# Nanobody design against a Chloroflexota MarR family transcriptional regulator

Target sequence: MEEENLARFRRAYWKVVHLVDALRLRLWEDKGLTLPQLRVLFILRRHPGATTNFISQQLGVTVSTVSGLVDKLVRAGLVERLQAPDDRRVIPLRLTPEGESVVGDIRQINREYLANIASALGDDLEEVTQALEKLGSAAETLPPPSNPLEVSVEPER

Starting nanobody (numbered sequentially, not by an antibody scheme): QVQLQESGGGLVQAGGSLRLSCAASGSFYKINRMGWYRQAPGKQRELVAAITDEGGAIYANSVKGRFTISRDNAANTVYLQMNSLKPEDTAVYYCNVDDEVGEFFNVEYWGQGTQVTVSS

Predicted complex (target, then binder):
Amino acid sequence: MEEENLARFRRAYWKVVHLVDALRLRLWEDKGLTLPQLRVLFILRRHPGATTNFISQQLGVTVSTVSGLVDKLVRAGLVERLQAPDDRRVIPLRLTPEGESVVGDIRQINREYLANIASALGDDLEEVTQALEKLGSAAETLPPPSNPLEVSVEPER
Amino acid sequence: QVQLQESGGGLVQAGGSLRLSCAASGSFYKINRMGWYRQAPGKQRELVAAITDEGGAIYANSVKGRFTISRDNAANTVYLQMNSLKPEDTAVYYCNVDDEVGEFFNVEYWGQGTQVTVSS
Repeated sequence: MEEENLARFRRAYWKVVHLVDALRLRLWEDKGLTLPQLRVLFILRRHPGATTNFISQQLGVTVSTVSGLVDKLVRAGLVERLQAPDDRRVIPLRLTPEGESVVGDIRQINREYLANIASALGDDLEEVTQALEKLGSAAETLPPPSNPLEVSVEPER
Repeated sequence: QVQLQESGGGLVQAGGSLRLSCAASGSFYKINRMGWYRQAPGKQRELVAAITDEGGAIYANSVKGRFTISRDNAANTVYLQMNSLKPEDTAVYYCNVDDEVGEFFNVEYWGQGTQVTVSS
């Protein structure tokens, strides 16, 4: 593998990652949500009925931290507490219709951004798509790395 | 690329039942959430029901107790059992499938739509 080609690949790869991450992080600023709050909403979309313990495990933070995030989301009308179906006194959580709408809006903004990138590529779209598919396939053959791109949790405001 | 095959719509009298199905096939990352939306003439598309691969289900208030969503994960197929149908349920019903790629990213797929008509 020639060192010049590898250096070009590294620079191109990280430029794309940097540009995409910057847009992704802006999605939640438009909704007035902190990144941890957004992560809770998306966990509940994937796991309706999740508890604070489950969310704590998913996020790698304390149950107390999750309880504070949930309290804010409940007050904002985005999350609701369900009545437990048994005597374990575990309070399941789910998105409200408004919470579903917020998640949908964020996903729609991201889809529109990618559509704009595709439009800007014009005639190059097919070639770029095939290149991205090759990159994804190559990455799938590798063990998962440590997550150096993990988004930091910012202090609540 | 995911393809959706919908079936089960039609004309039924009020109080009757229909069962919709939607099978997802093709290349996908992780199908987590499958569900149904509907759109009546002159109205916005609305969520009817959705179910995750772990069996968590949500329903619109207007259909709770009358509709049941279920799923066969091995076949990537979602079902909507519609009982006690009302004329207000008349709409085109669209299958919706989320292929979740990342924490905040998905690729959504939509079926062609299946007409459900409930006569009084």

All structures and outcomes here are computed rather than measured, with each effect taken from a comparison of predicted interfaces.

## 1. p.Thr52Pro/p.Asn106Ile

The starting nanobody is the first reference. Its Thr52 (CDR2) rests on target Pro48, and its Asn106 (CDR3) lies against target Arg107.

The pair is predicted to bind worse and is dropped. The model cannot place this design reliably, so its contacts are unknown. Proline may strain CDR2, or isoleucine may be a poor neighbor for a charged arginine, but the two effects cannot be separated.

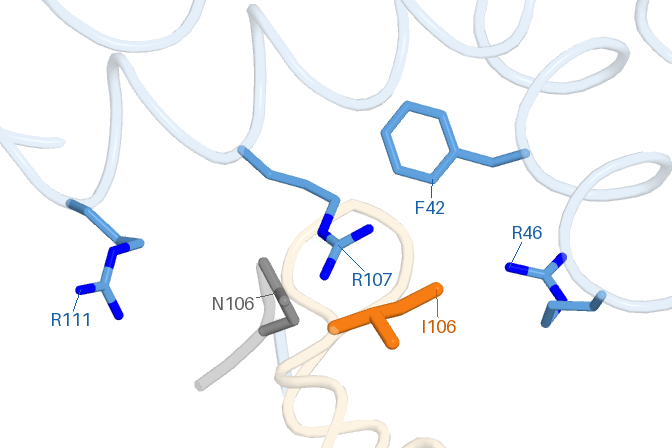
The p.Asn106Ile mutation near target Phe42, Arg46, Arg107 and Arg111, with the old side chain gray, the new one orange and target residues blue. The close-ups each come from a single predicted structure, whose polar contacts are dashed; the description keeps to bonds found in a majority of the models.

## 2. p.Glu108Met

Binder Glu108, in CDR3, forms a salt bridge with target Arg111.

Methionine is computed to be roughly neutral, and the reference stays. Met108 lies against Arg111, while binder Phe105 picks up target Leu114. The added nonpolar contact may make up for the lost charge pair.

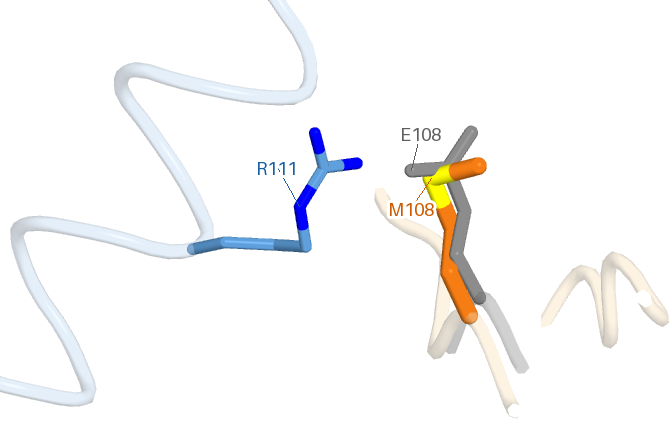
The p.Glu108Met mutation beside target Arg111.

## 3. p.Asn32Trp

In CDR1, binder Asn32 sits against target Arg46.

The calculation disfavors tryptophan, which is not kept. No dependable binding mode emerges. The indole ring may simply be too large for a place occupied by a small polar side chain.

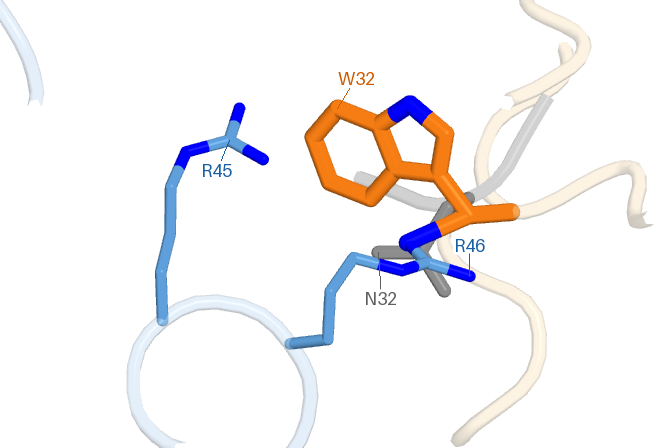
The p.Asn32Trp mutation with target Arg45 and Arg46.

## 4. p.Glu100Tyr

Binder Glu100, in CDR3, leans on target Arg46 and pairs with the charge of target Arg107.

Predicted binding is about the same, leaving the reference in place. Tyr100 keeps the Arg46 contact without the salt bridge, which suggests that this position does not need a negative charge.

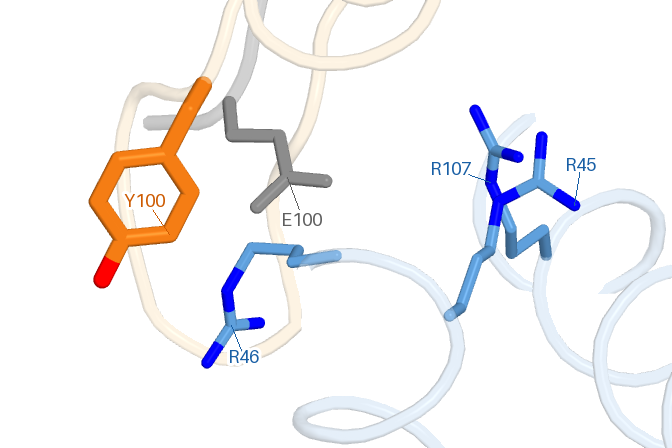
The p.Glu100Tyr mutation among target Arg45, Arg46 and Arg107.

## 5. p.Glu108Gln

This mutation puts an amide in place of the binder carboxylate that pairs with target Arg111.

It is expected to reduce affinity and is discarded. The complex is too uncertain to yield contacts. Loss of charge cannot be the whole reason, since methionine is tolerated here. Perhaps glutamine supplies neither the salt bridge nor enough nonpolar contact to replace it.

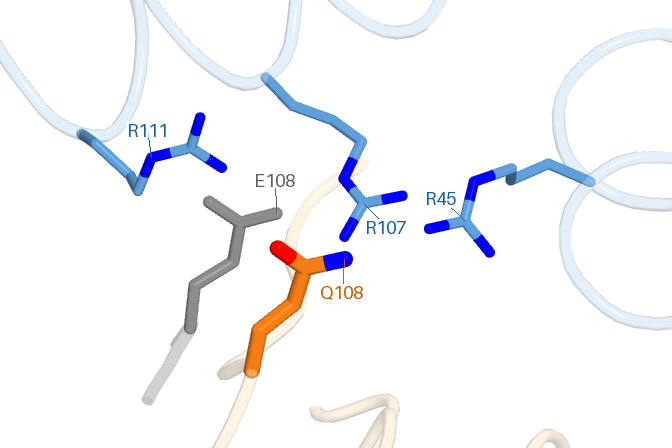
The p.Glu108Gln mutation near target Arg45, Arg107 and Arg111.

## 6. p.Arg33Ile

Binder Arg33, in CDR1, lies against target Arg45 despite their like charges and forms a salt bridge with target Glu100.

Isoleucine is computed to be unfavorable, so arginine stays. The model settles on no trustworthy arrangement. A short hydrocarbon side chain cannot pair with target Glu100, and that loss probably outweighs any relief from repulsion.

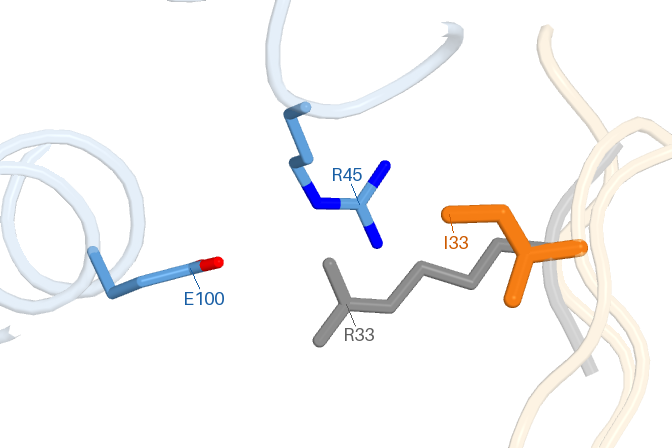
The p.Arg33Ile mutation with target Arg45 and Glu100.

## 7. p.Tyr29Phe/p.Phe104Tyr

Binder Tyr29 (CDR1) only grazes target Glu140. Binder Phe104 (CDR3) nestles among target Arg24, Leu35, Leu38, Arg39 and Phe42.

The calculation shows no clear preference, and neither mutation is retained. Phe29 settles against Glu140. Tyr104 hydrogen-bonds to Arg39 and still touches Phe42, but leaves Arg24 and both leucines. Binder Glu103 also stops packing against Arg39. Gains and losses may cancel.

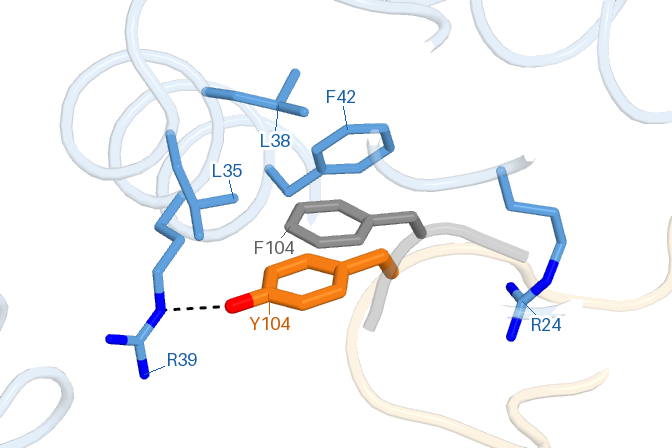
The p.Phe104Tyr mutation among target Arg24, Leu35, Leu38, Arg39 and Phe42.

## 8. p.Gly56Val/p.Glu100Asp

Binder Gly56, in CDR2, has only a glancing contact with target Pro48. Binder Glu100 touches target Arg46 and forms a salt bridge with Arg107.

This design is predicted to bind better and becomes the reference. Val56 rests on Pro48, and Asp100 takes Arg46 as its salt-bridge partner. The nanobody shifts: its framework Tyr37 hydrogen-bonds to target Arg45 and its Leu47 meets target Glu100, while its Glu54 loses a hydrogen bond to target His47. Valine is a plausible match for the nonpolar proline ring, but neither mutation can be credited alone.

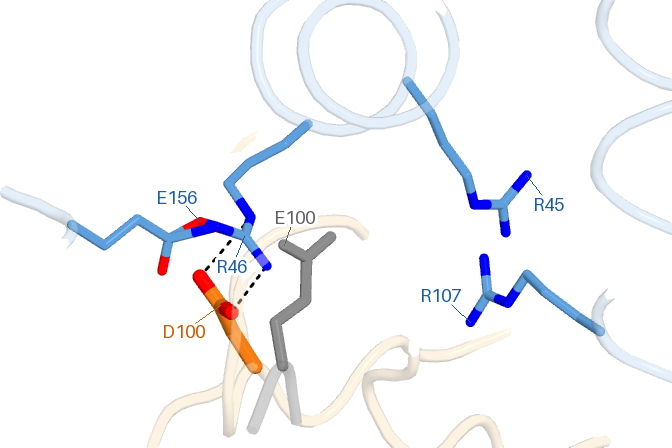
The p.Glu100Asp mutation with target Arg45, Arg46, Arg107 and Glu156.

## 9. p.Tyr59Asp/p.Phe105Gly

Binder Tyr59, in CDR2, brushes target Arg94. In the current reference, binder Phe105 in CDR3 lies against target Trp28, Ile106 and Asn110.

The calculation favors the pair, and both mutations carry forward in the new reference. Asp59 still only skims Arg94, and Gly105 has no stable target contact, so the contacts do not explain the gain. Glycine might let CDR3 relax, or aspartate might suit the arginine-rich surface at longer range.

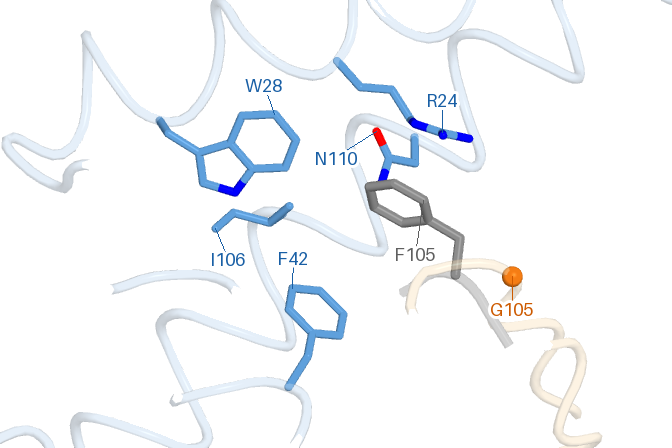
The p.Phe105Gly mutation near target Arg24, Trp28, Phe42, Ile106 and Asn110.

## 10. p.Asp100Gln

Binder Asp100 lies against target Arg46 and forms a salt bridge with it.

Glutamine is expected to enhance affinity, making this design the reference. Gln100 keeps touching Arg46 and hydrogen-bonds to target Arg107. Binder Asn32 gains a hydrogen bond to the Arg46 backbone, and binder Glu54 recovers its bond to His47. Meanwhile, binder Leu47 leaves target Glu100, and binder Glu108 loses salt bridges to Arg107 and Arg111. As the tyrosine variant suggests, charge seems dispensable at position 100. The longer amide may help by spanning both arginines while letting CDR1 and CDR2 seat well.

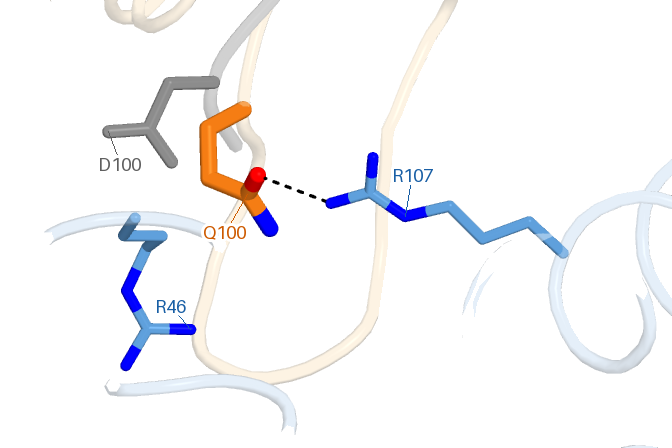
The p.Asp100Gln mutation with target Arg46 and Arg107.

## 11. p.Arg33Asp/p.Asp98Asn

Binder Arg33 now hydrogen-bonds to the backbone of target Arg45, besides lying along that residue and pairing with target Glu100. Binder Asp98, in CDR3, forms salt bridges with target Arg45 and Arg107.

The combination is computed to be strongly unfavorable and is set aside. Asp33 does pair with Arg45, but the other contacts of Arg33 vanish, and Asn98 hardly reaches Arg107. Around target Arg46, binder Asn32 and Glu103 lose their hydrogen bonds to its backbone and Gln100 loses contact. Asn32 forms a different hydrogen bond to Arg46, and binder Lys30 brings a like charge against it. The new salt bridge apparently cannot replace the old network, though each mutation's share is unknown.

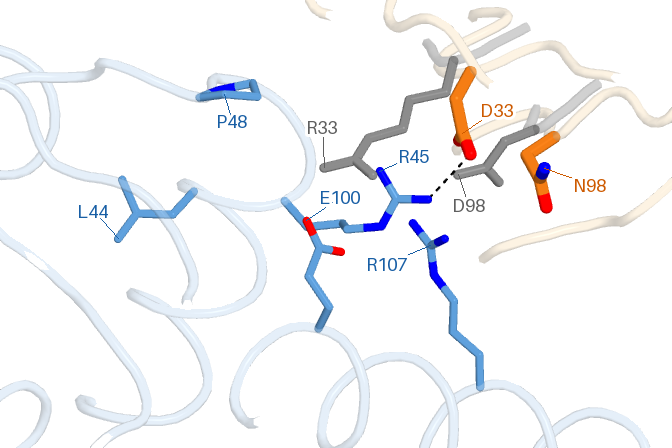
The p.Arg33Asp/p.Asp98Asn mutations with target Leu44, Arg45, Pro48, Glu100 and Arg107.

## 12. p.Tyr29Thr

Binder Tyr29 has no consistent contact with the target in the current reference.

Threonine leaves expected affinity essentially unchanged and is not adopted. It makes no lasting contact either, consistent with a position outside the working interface.

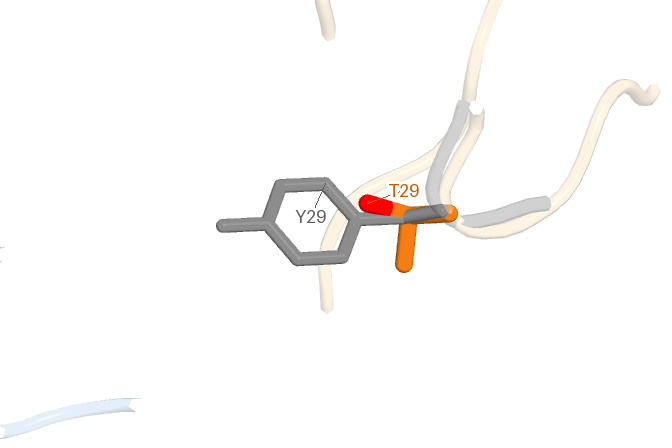
The p.Tyr29Thr mutation, with no target residue close enough to be drawn.

## 13. p.Phe104Tyr

Binder Phe104 sits among target Leu35, Leu38, Arg39 and Phe42. Here it is mutated on its own.

The design is predicted to bind worse, so phenylalanine remains. Tyr104 keeps Arg39 and Phe42 and reaches Arg24, but again leaves both leucines. The nanobody moves, gaining a salt bridge from its Glu108 to target Arg45. It loses the hydrogen bond from Asn32 to the Arg46 backbone and the packing of Glu103 against Arg39. A hydroxyl probably fits poorly near the leucines. In design 7, the hydrogen bond to Arg39, the accompanying mutation or the different background may have masked that cost.

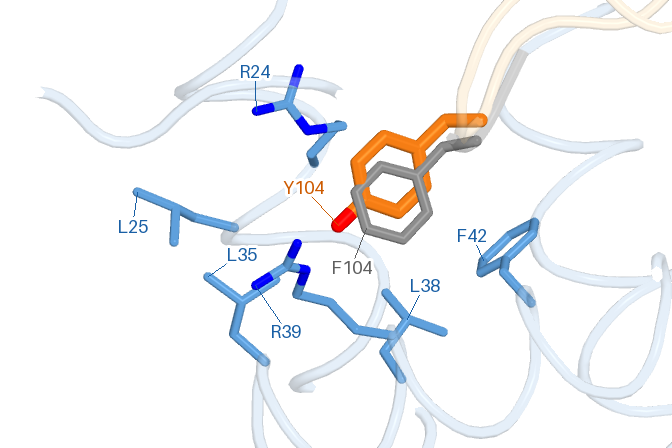
The p.Phe104Tyr mutation among target Arg24, Leu25, Leu35, Leu38, Arg39 and Phe42.

## 14. p.Arg33Pro/p.Ile58Val

Binder Arg33 links target Arg45 and Glu100, while binder Ile58, in CDR2, is in only faint contact with target Pro48.

These mutations are expected to reduce affinity sharply, and the reference is unchanged. The nanobody repositions, with Pro33 against target Arg46 and Pro48, and Val58 against Pro48. Binder Thr52, Val56 and Asp59 gain contacts with target His47, Gly49 and Arg94, respectively. However, binder Asn32 lets go of Arg46, and Glu54 loses its bond to His47. Losing Arg33 is the likelier cause, given designs 6 and 11, though Val58 is not tested alone.

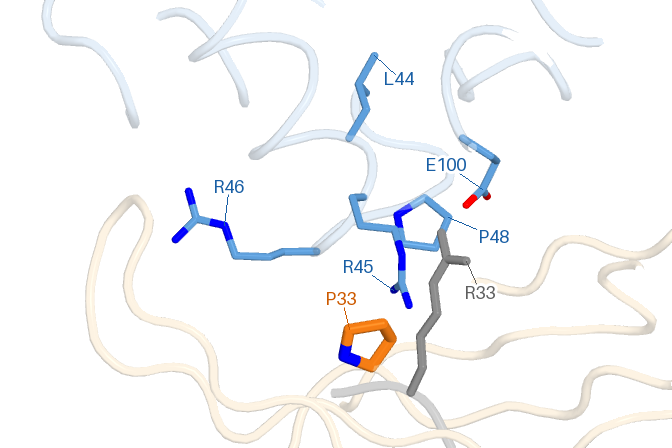
The p.Arg33Pro mutation with target Leu44, Arg45, Arg46, Pro48 and Glu100.

## 15. p.Thr52Gln

Binder Thr52 rests against the ring of target Pro48.

Glutamine is heavily disfavored by the calculation and is rejected. Gln52 still touches Pro48 and adds a hydrogen bond to the backbone of target Arg45, but binder Glu54 loses its bond to His47. The longer side chain may disturb how CDR2 meets this target loop, although the contacts alone hardly explain so large a drop.

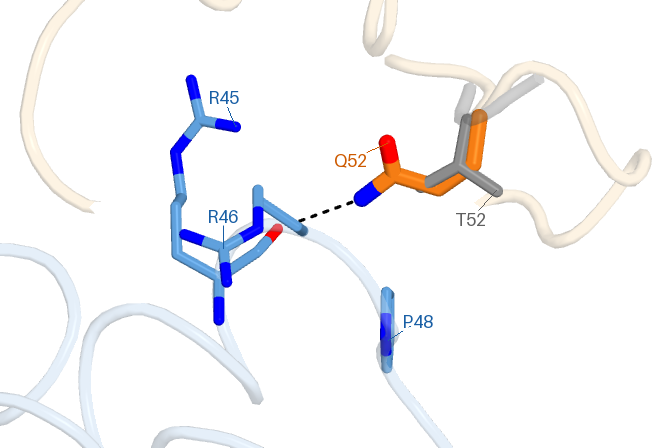
The p.Thr52Gln mutation with target Arg45, Arg46 and Pro48.

## The final design

Design 10 is the best overall, carrying p.Gly56Val/p.Tyr59Asp/p.Glu100Gln/p.Phe105Gly relative to the start. It is predicted to bind far better than the starting nanobody, with moderate confidence in the modelled interface.

Final sequence: QVQLQESGGGLVQAGGSLRLSCAASGSFYKINRMGWYRQAPGKQRELVAAITDEGVAIDANSVKGRFTISRDNAANTVYLQMNSLKPEDTAVYYCNVDDQVGEFGNVEYWGQGTQVTVSS

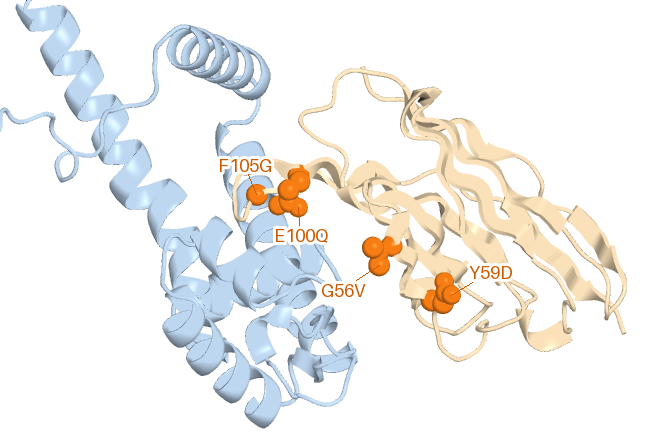
The whole final complex, with the target pale blue, the binder pale orange and side chains that differ from the start shown as orange spheres.

## What this target wants from a binder

The predictions favor a polar network around target Arg45, Arg46 and Arg107. On the binder, this means a compact Asn32 bonded to the Arg46 backbone, Arg33 reaching the Arg45 backbone and target Glu100, and an acidic Asp98 bridging Arg45 and Arg107. Neutral glutamine is preferred over aspartate at binder position 100. Binder Glu103 pairs with target Arg39 and bonds to the Arg46 backbone, while Asn106 lies against Arg107.

Nonpolar contacts flank this network. The calculations prefer phenylalanine at binder position 104, against target Leu35, Leu38 and Phe42. The best design also covers target Pro48 with the small, branched Thr52 and Val56, while its Glu54 hydrogen-bonds to His47. Binder position 29 appears tolerant, and position 105 needs no aromatic ring, at least alongside Asp59.

The predictions argue against replacing Arg33, adding bulk at 32, lengthening 52 or adding a hydroxyl at 104. Glutamine at 108 is also disfavored in the starting background. Although the site is rich in arginine, an extra salt bridge or hydrogen bond does not by itself improve predicted binding when the surrounding contacts are disturbed.